Design review of a minibinder against ribosomal protein S6

Target, 30S ribosomal protein S6 from Pelagomonadales (possibly one domain of it): MTTKKNSYTCVLIFKEMANNTNFQLMTFSYAQFLKKLGASDISAITKNEYQLAYPLQKSTDVKFIEFSFDVSPQALKTFTQRLRLDELLLRFFLTKKA

Starting minibinder, 78 residues: MSELLREYKELVKKMKKKAEENPDNDFLQNMYRLAEKILREVEEKGDVSKQESQMRIMIDLMKDYLKDDGDIKFRQEN

Predicted starting complex, target first:
């Protein structure tokens, strides 16, 4: 029988120093990493930089990606461990979907 | 380098065919566009050291995608 999967949303926020080409390569790399971990229904939503309510980040070169995917809880831990090691990532927000 | 570029071009051709067959797959379209952008920069600049790392990463990405073309979707909301 197959491993049970939960649905998650993960928002990644990157430092302003990210090169646009390298940012896109990183996006694809995380998506493929999720697939290698057995994730399914993987989608990515990229958004242009936006202005925050106060100047936490400059608007230039600030990018974020929202990933949606179904993955086992064990594989999710592997994914988040990789995220914690990424020096270009300012923060991430992980939410379990219903 | 010439072997790296040859392999890269072959994979881009395969990705182009995939992209043409799946016009509604934004992830694939964007991956193909990025792969081609890197190729054009290599042909224009000749600065191999900067592009070599990007080319190797993209080669791995294209190989993985072509091997297992599963359910990765790129939504263009917002």
């Amino acid at each position: 029988m197959t491993t049970k999967k939960n649905s998650y949303t993960c928002v990644l926020i990157f430092k302003e120093m990210a090169n646009n080409t390298n940012f896109q390569l990183m996006t694809f790399s995380y998506a493929q990493f999720l697939k290698k971990l057995g994730a399914s229904d993987i989608s990515a939503i990229t958004k242009n930089e936006y202005q925050l309510a106060y100047p936490l980040q400059k608007s230039t070169d600030v990018k974020f990606i929202e990933f949606s995917f179904d993955v086992s809880p064990q594989a999710l831990k592997t994914f988040t461990q990789r995220l914690r090691l990424d020096e270009l990532l300012l923060r991430f927000f992980l939410t379990k979907k219903a | 380098m010439s072997e790296l570029l040859r392999e890269y071009k072959e994979l881009v051709k395969k990705m182009k065919k995939k992209a043409e067959e799946n016009p509604d797959n934004d992830f694939l379209q964007n991956m193909y566009r990025l792969a081609e952008k890197i190729l054009r920069e290599v042909e224009e600049k000749g600065d191999v050291s900067k592009q070599e790392s990007q080319m190797r990463i993209m080669i791995d990405l294209m190989k993985d995608y072509l091997k297992d073309d599963g359910d990765i979707k790129f939504r263009q909301e917002n």

The site combined a target helix with the edge of a neighboring strand. The binder's second and third helices lay against the target helix, which ran from polar T21 and N22, through hydrophobic L25 and F28, to Q32, K35 and K36. A strand near the binder's C-terminus paired with the target backbone at I42 and A44.

All structures, and every verdict on whether a mutation helped, hurt or preserved binding, came from computation rather than experiment. Each candidate was made by mutating the parent, meaning the best binder so far, and was compared with it.

1. D64M replaced an aspartate in the binder's third helix that lay against target K36 and formed a salt bridge with it. The candidate scored far below the parent and was dropped. No reliable pose emerged, so the methionine's contacts were unknown. A hydrophobic side chain may have been a poor match for this polar end of the target helix.

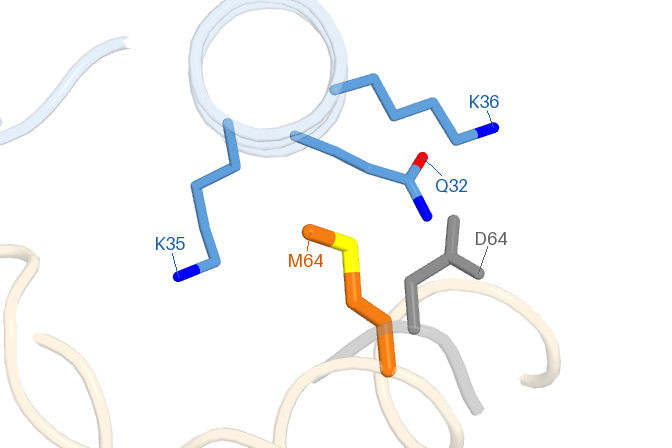
D64M near target Q32, K35 and K36, with the old side chain in gray, the new one in orange and target residues in blue. Here and below, any dashes link polar atoms that lie close in one sampled model; some don't hold up in repeat predictions, and the text doesn't count them.

2. F27V+Y65H+N78Q changed a second-helix phenylalanine that rested on target F28 and A31, a third-helix tyrosine that grazed target Q32, and a terminal asparagine with no steady partner. Predicted affinity decreased, and the parent stayed. The valine only brushed target F28, the histidine made no lasting contact, and the glutamine just reached target N48. Lost aromatic packing plausibly outweighed new backbone hydrogen bonds to target T46, although no mutation was isolated.

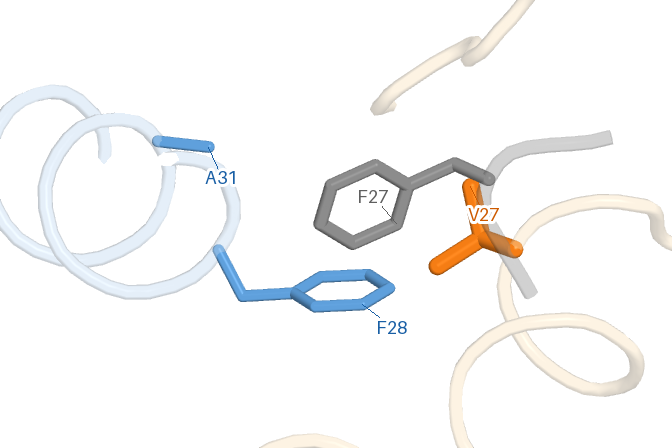
F27V beside target F28 and A31.

3. D69E+D71R+R75T altered two loop aspartates, of which only D69 even grazed the target, at K35, and a strand arginine whose backbone bonded to target A44. The set was predicted to be harmless but was not adopted. Binder T75 kept the backbone bond, which needs no particular side chain, and the faint contact with target K35 passed from binder position 69 to R71.

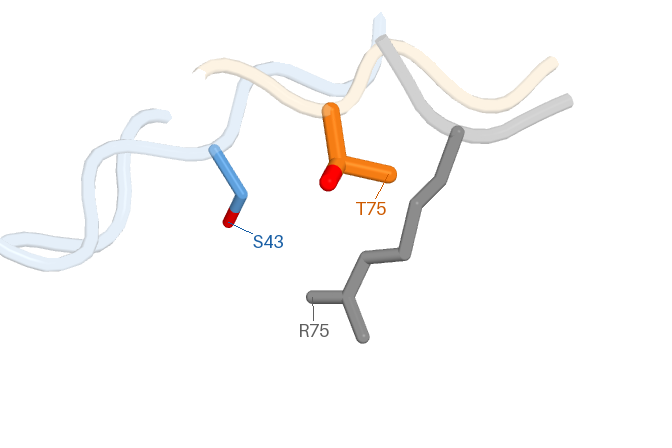
R75T near target S43, with the parent laid onto the candidate's pose.

4. Q54H exchanged a third-helix glutamine that hydrogen-bonded to target N22 and leaned on L25. This candidate scored about level with the parent, which was retained. Histidine, also able to hydrogen-bond, preserved both interactions and added packing against target T21. Elsewhere, backbone bonds to target T46 appeared while binder K37 lost its bond to target T21, perhaps an even trade.

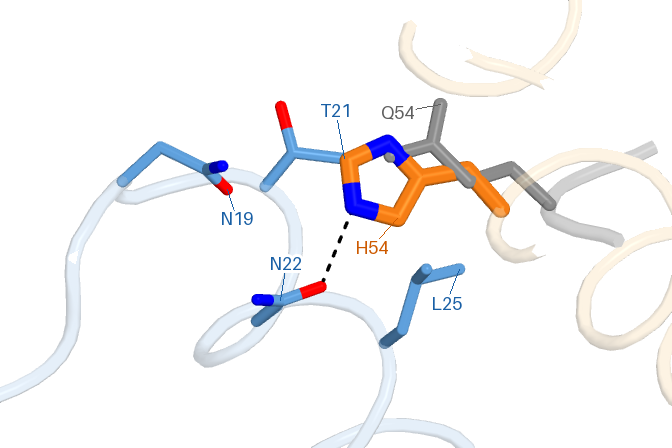
Q54H among target N19, T21, N22 and L25.

5. K73Q replaced a strand lysine that paired through its backbone with target I42 and A44 and lay against S43. The mutation was predicted to be harmful and was discarded. Glutamine held no steady contact with the target, and binder L61 came away from target S29. The lysine side chain may have helped to position the strand, even though the hydrogen bonds belonged to the backbone.

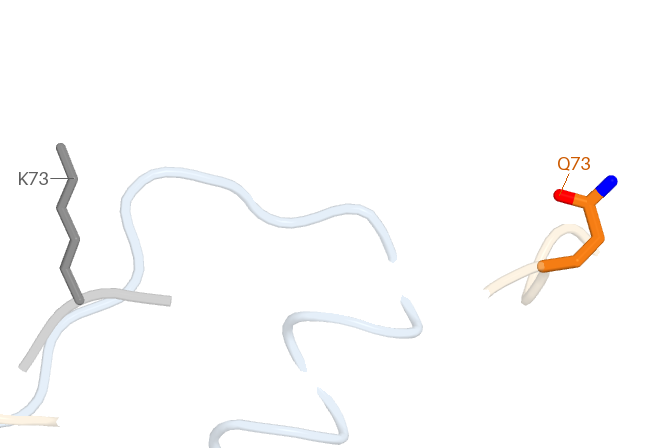
K73Q, with the parent laid onto the candidate's pose and no target residue near enough to draw.

6. L34E+L61V+R75A reached across the interface. In the second helix, L34 had touched target T21, Q24, L25 and F28; in the third, L61 had touched target F28, S29 and Q32; and R75 had paired with target A44. The candidate was expected to be a much weaker binder and was set aside. It could not be placed with confidence. Putting a charge against the hydrophobic patch while shortening another leucine there was a likely cause, but the effects could not be separated.

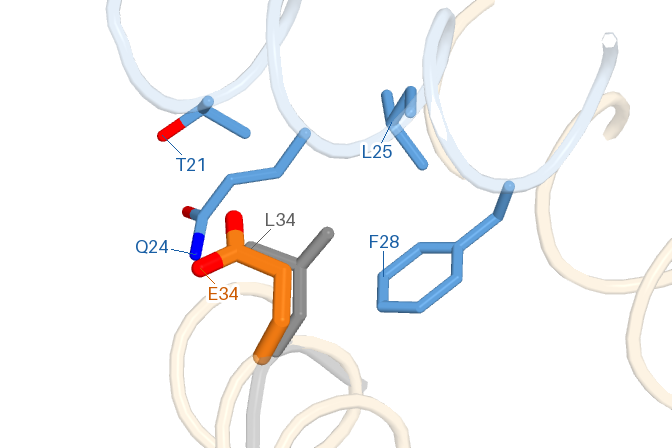
L34E near target T21, Q24, L25 and F28, with the candidate laid onto the parent's pose.

7. D64Q put a neutral amide in place of the aspartate that bridged to target K36. Predicted affinity was essentially unchanged, and the parent stood. The glutamine lay against target Q32 and hydrogen-bonded to its backbone, while binder L61 lost its packing there. Binder E77 gained a backbone bond to target T46 and a salt bridge to target K47. Read alongside D64M, this suggested that polarity mattered more than charge at position 64.

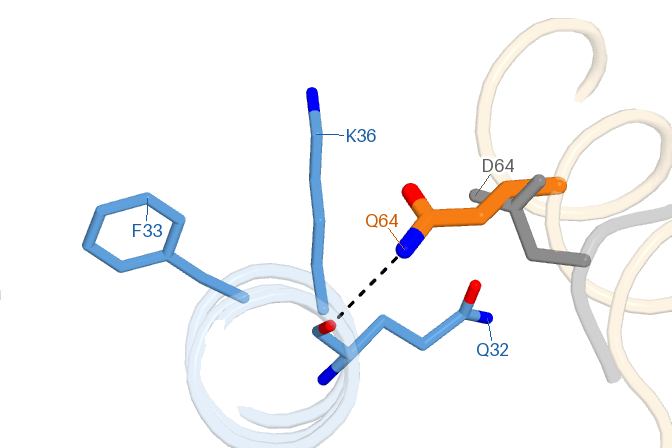
D64Q beside target Q32, F33 and K36.

8. L34V shortened the second-helix leucine that spanned target T21, Q24, L25 and F28. It was predicted to stabilize the complex, and the candidate became the parent. Valine touched only target Q24 and F28, but binder M58 now reached target F28 and binder D71 formed a salt bridge with target K35. A smaller side chain that was still hydrophobic may have let the helices settle more comfortably around the target's ring.

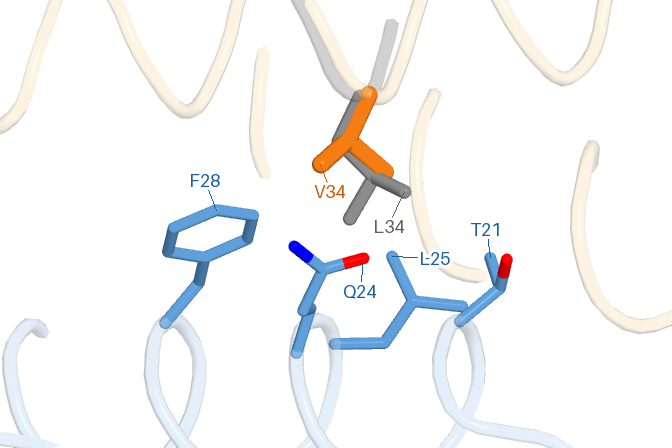
L34V facing target T21, Q24, L25 and F28.

9. F74Y added a hydroxyl to a strand phenylalanine that, in the new parent, rested on target T27 and A44. The candidate scored above the parent and replaced it, carrying L34V along. Tyrosine lay against target T27, F28 and T46, although the salt bridge from binder D71 disappeared. An aromatic ring with a polar tip probably suited this threonine-lined junction between the target's helix and strand.

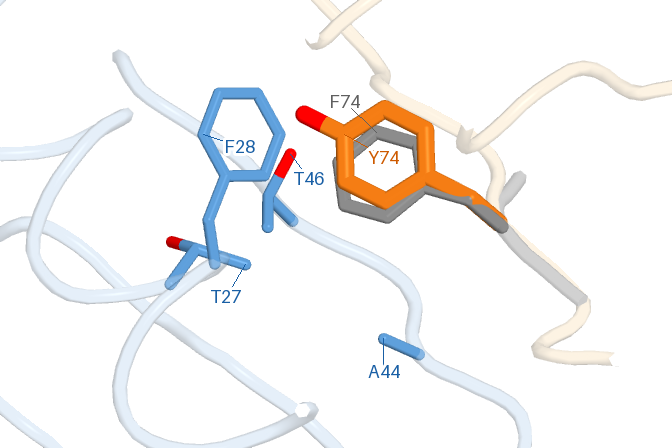
F74Y among target T27, F28, A44 and T46.

10. F27M+I72V+Y74R changed the phenylalanine on target F28 and A31, a loop isoleucine on target A31 and I42, and the tyrosine on target T27, F28 and T46. Predicted affinity decreased sharply, and none was kept. Methionine retained the phenylalanine's partners, but binder V72 and R74 had no stable contacts and the pose shifted. The hydrophobic groups at 72 and 74 may have anchored the loop and strand, though this combination could not establish that.

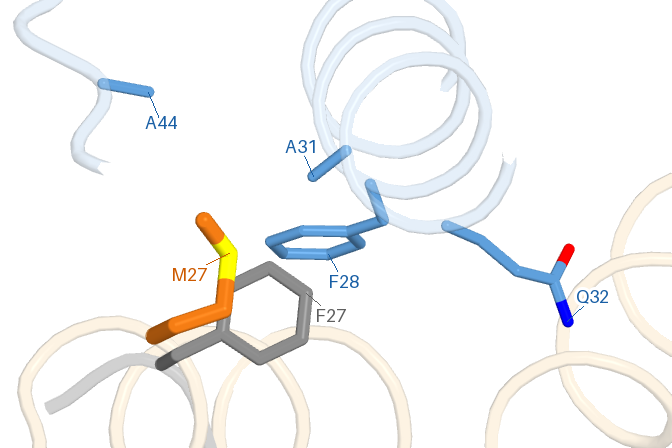
F27M near target F28, A31, Q32 and A44.

11. Q54Y placed an aromatic ring where glutamine had bonded to target N22 and touched L25. It was predicted to be harmless, without displacing the parent. Tyrosine hydrogen-bonded to target N19 instead and lay against T21 and L25. As with histidine, this edge of the site seemed to accept a ring that offered both packing and a hydrogen bond.

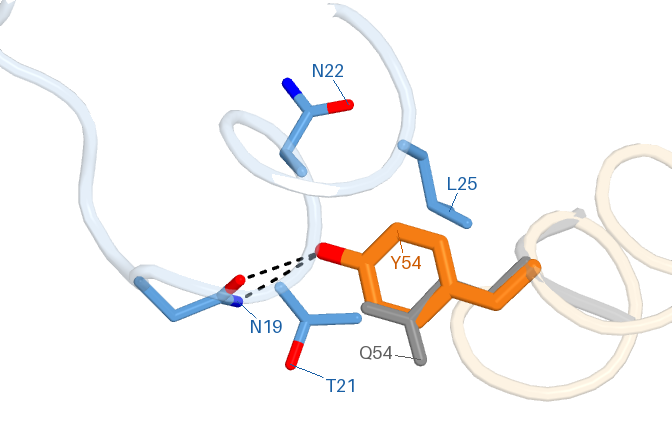
Q54Y beside target N19, T21, N22 and L25.

12. F27H exchanged the phenylalanine covering target F28 and A31 for a smaller, more polar ring. The mutation was predicted to destabilize the complex severely and was rejected. Histidine still met target F28 but no longer A31, and binder D64 and D68 lost their packing against target K36 and K35. The position appeared to need hydrophobic bulk, consistent with the earlier candidate containing valine.

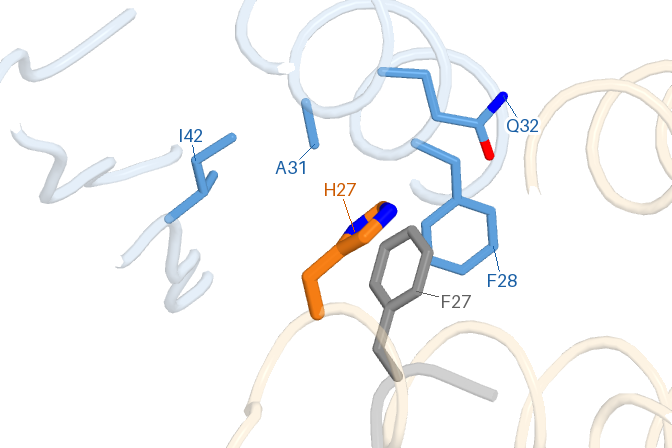
F27H near target F28, A31, Q32 and I42.

13. M31I+V34S+D64E altered a second-helix methionine on target F28, the valine on target Q24 and F28, and the aspartate paired with target K36. The candidate scored far below the parent and went no further. Its pose was too uncertain to assign contacts. Serine could have removed hydrophobic cover from target F28, and branched isoleucine could have fitted less well than flexible methionine, but none of the three mutations was tested alone.

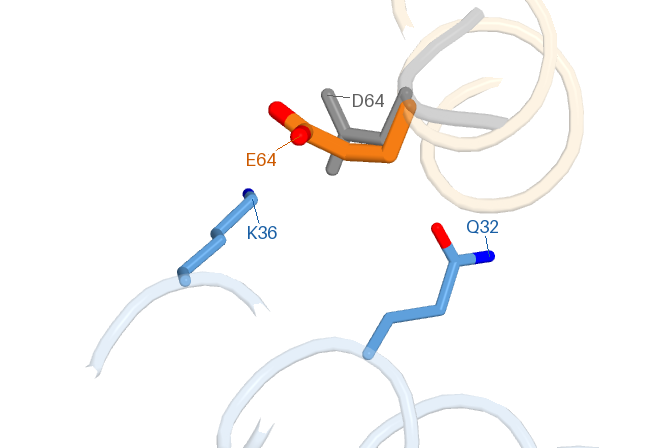
D64E near target Q32 and K36, with the candidate laid onto the parent's pose.

14. D68E lengthened the loop aspartate that lay against target K35 and formed a salt bridge with it. The result was expected to be a weaker binder, so aspartate stayed. Glutamate made only glancing contact with target K35 and K36. Because the charge was the same, the likely problem was geometry, with the extra methylene carrying the carboxylate out of position.

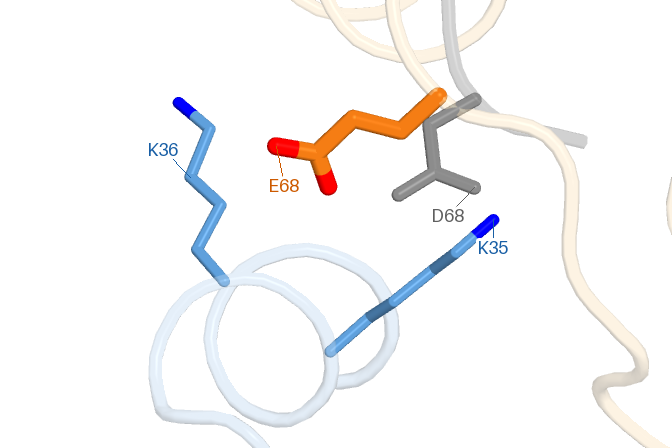
D68E beside target K35 and K36.

15. M31R substituted arginine for the methionine resting on target F28. It was predicted to be very harmful and was not carried forward. Arginine still reached that ring, but binder L61 lost its hydrogen bond to target Q32, and binder D64 and Y74 lost packing on target K36 and T27. The cost of partly burying a charge probably unsettled the surrounding interface.

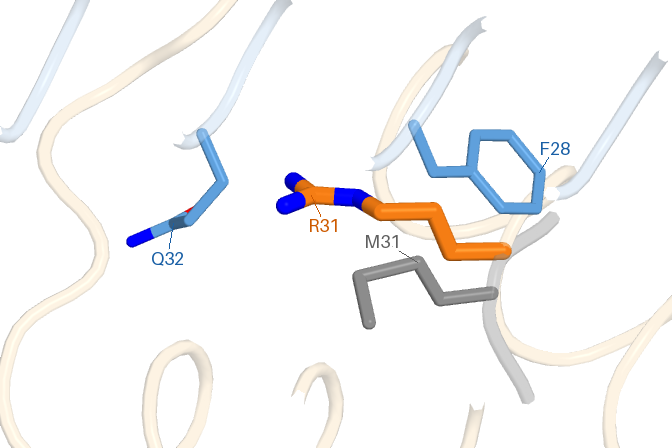
M31R next to target F28 and Q32.

16. Q76M replaced a strand glutamine that only skimmed target N20, Q24 and T46. This candidate scored below the parent, which was kept. Methionine retained just a light touch on target T46. The polar surroundings may have favored a polar side chain, but such faint contacts did not really explain the loss.

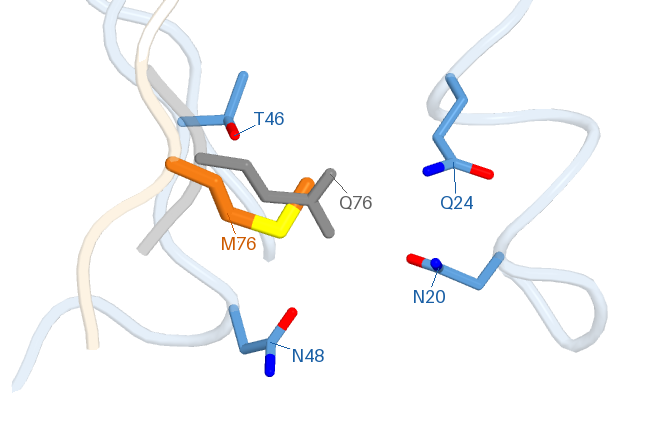
Q76M near target N20, Q24, T46 and N48.

17. I57V trimmed a third-helix isoleucine that sat against target L25. Predicted affinity held about steady, and the parent was unchanged. Valine maintained the same contact, suggesting that the extra carbon of isoleucine contributed little there.

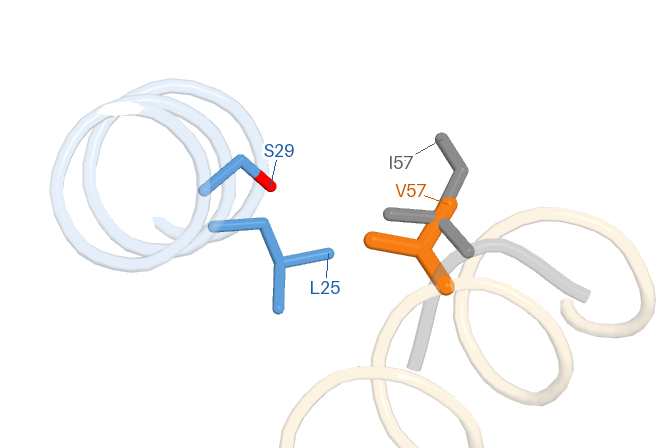
I57V beside target L25 and S29.

18. Q54W+K73R+Q76R changed the glutamine at target N22 and L25, the lysine lying along target I42 to A44, and the glutamine that skimmed target N20, Q24 and T46. Together they were predicted to destabilize the complex greatly and were dropped. Tryptophan kept the old contacts and added target N19 and T21. However, binder R73 merely grazed target I42, binder R76 had no steady partner, and binder E77 lost its backbone bond to target T46. Weakened strand pairing, also seen with K73Q, was the most plausible cause, without implicating any one mutation.

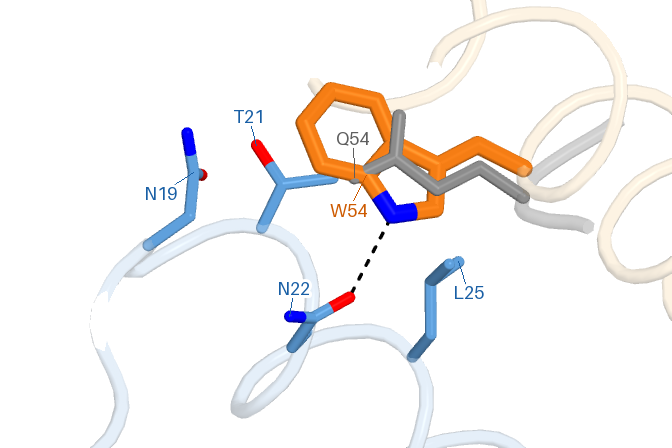
Q54W among target N19, T21, N22 and L25.

19. N30S+G70W+Q76E changed a second-helix asparagine on target F28, a loop glycine that just reached target K35, and the strand glutamine lightly touching target N20, Q24 and T46. Predicted affinity increased, and all three were kept. Serine stayed on target F28, tryptophan lay against target Q32 and K35, and glutamate grazed target Q24 and T46. Binder D60 and D64 gained hydrogen bonds to target Q32 as binder L61 lost its own. The broad indole may have helped by covering the aliphatic parts of the target's glutamine and lysine, but the credit belonged to the set.

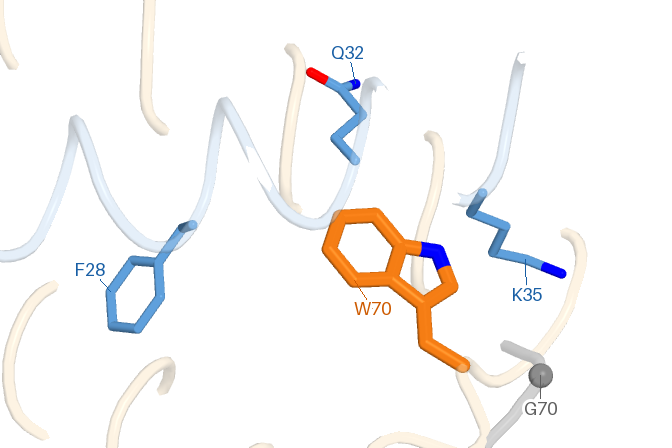
G70W near target F28, Q32 and K35.

Candidate 19 was the best design overall. It carried N30S+L34V+G70W+F74Y+Q76E, scored far above the starting design and had a confidently predicted interface.

Final sequence: MSELLREYKELVKKMKKKAEENPDNDFLQSMYRVAEKILREVEEKGDVSKQESQMRIMIDLMKDYLKDDWDIKYREEN

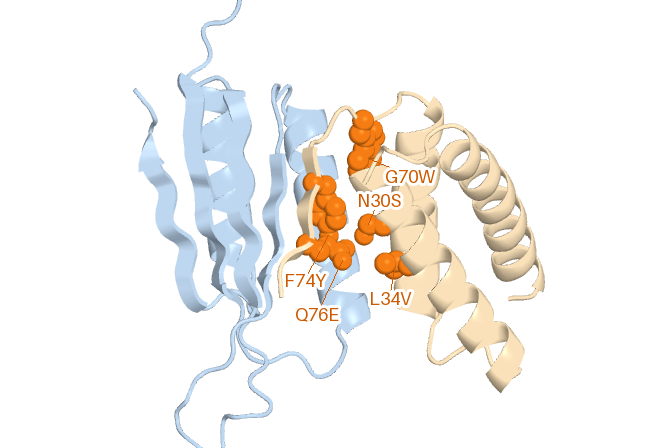
The whole final complex, with the target in pale blue, the binder in pale orange and side chains that differ from the start as orange spheres.

The predictions favored a well-fitted hydrophobic surface over target L25 and F28, supplied by binder F27, M31, V34, I38, I57, M58 and L61. Phenylalanine was preferred at 27 and methionine at 31, where histidine and arginine, respectively, were each very costly. Larger was not always better, since valine outscored leucine at 34 and matched isoleucine at 57. At the rim, binder position 54 accepted glutamine, histidine or tyrosine.

Around target Q32, K35 and K36, the predictions favored a polar residue at binder 64, either aspartate or glutamine, and the short aspartate at 68. Binder W70 added packing there, though it was assessed only together with S30 and E76. Along target I42 to N48, they favored backbone pairing through binder K73, R75 and E77, with I72 and a tyrosine at 74 packed alongside. The changes to avoid, by these predictions, were new charge or polarity in the hydrophobic center, methionine at binder 64 or 76, and substitutions that loosened the paired strand.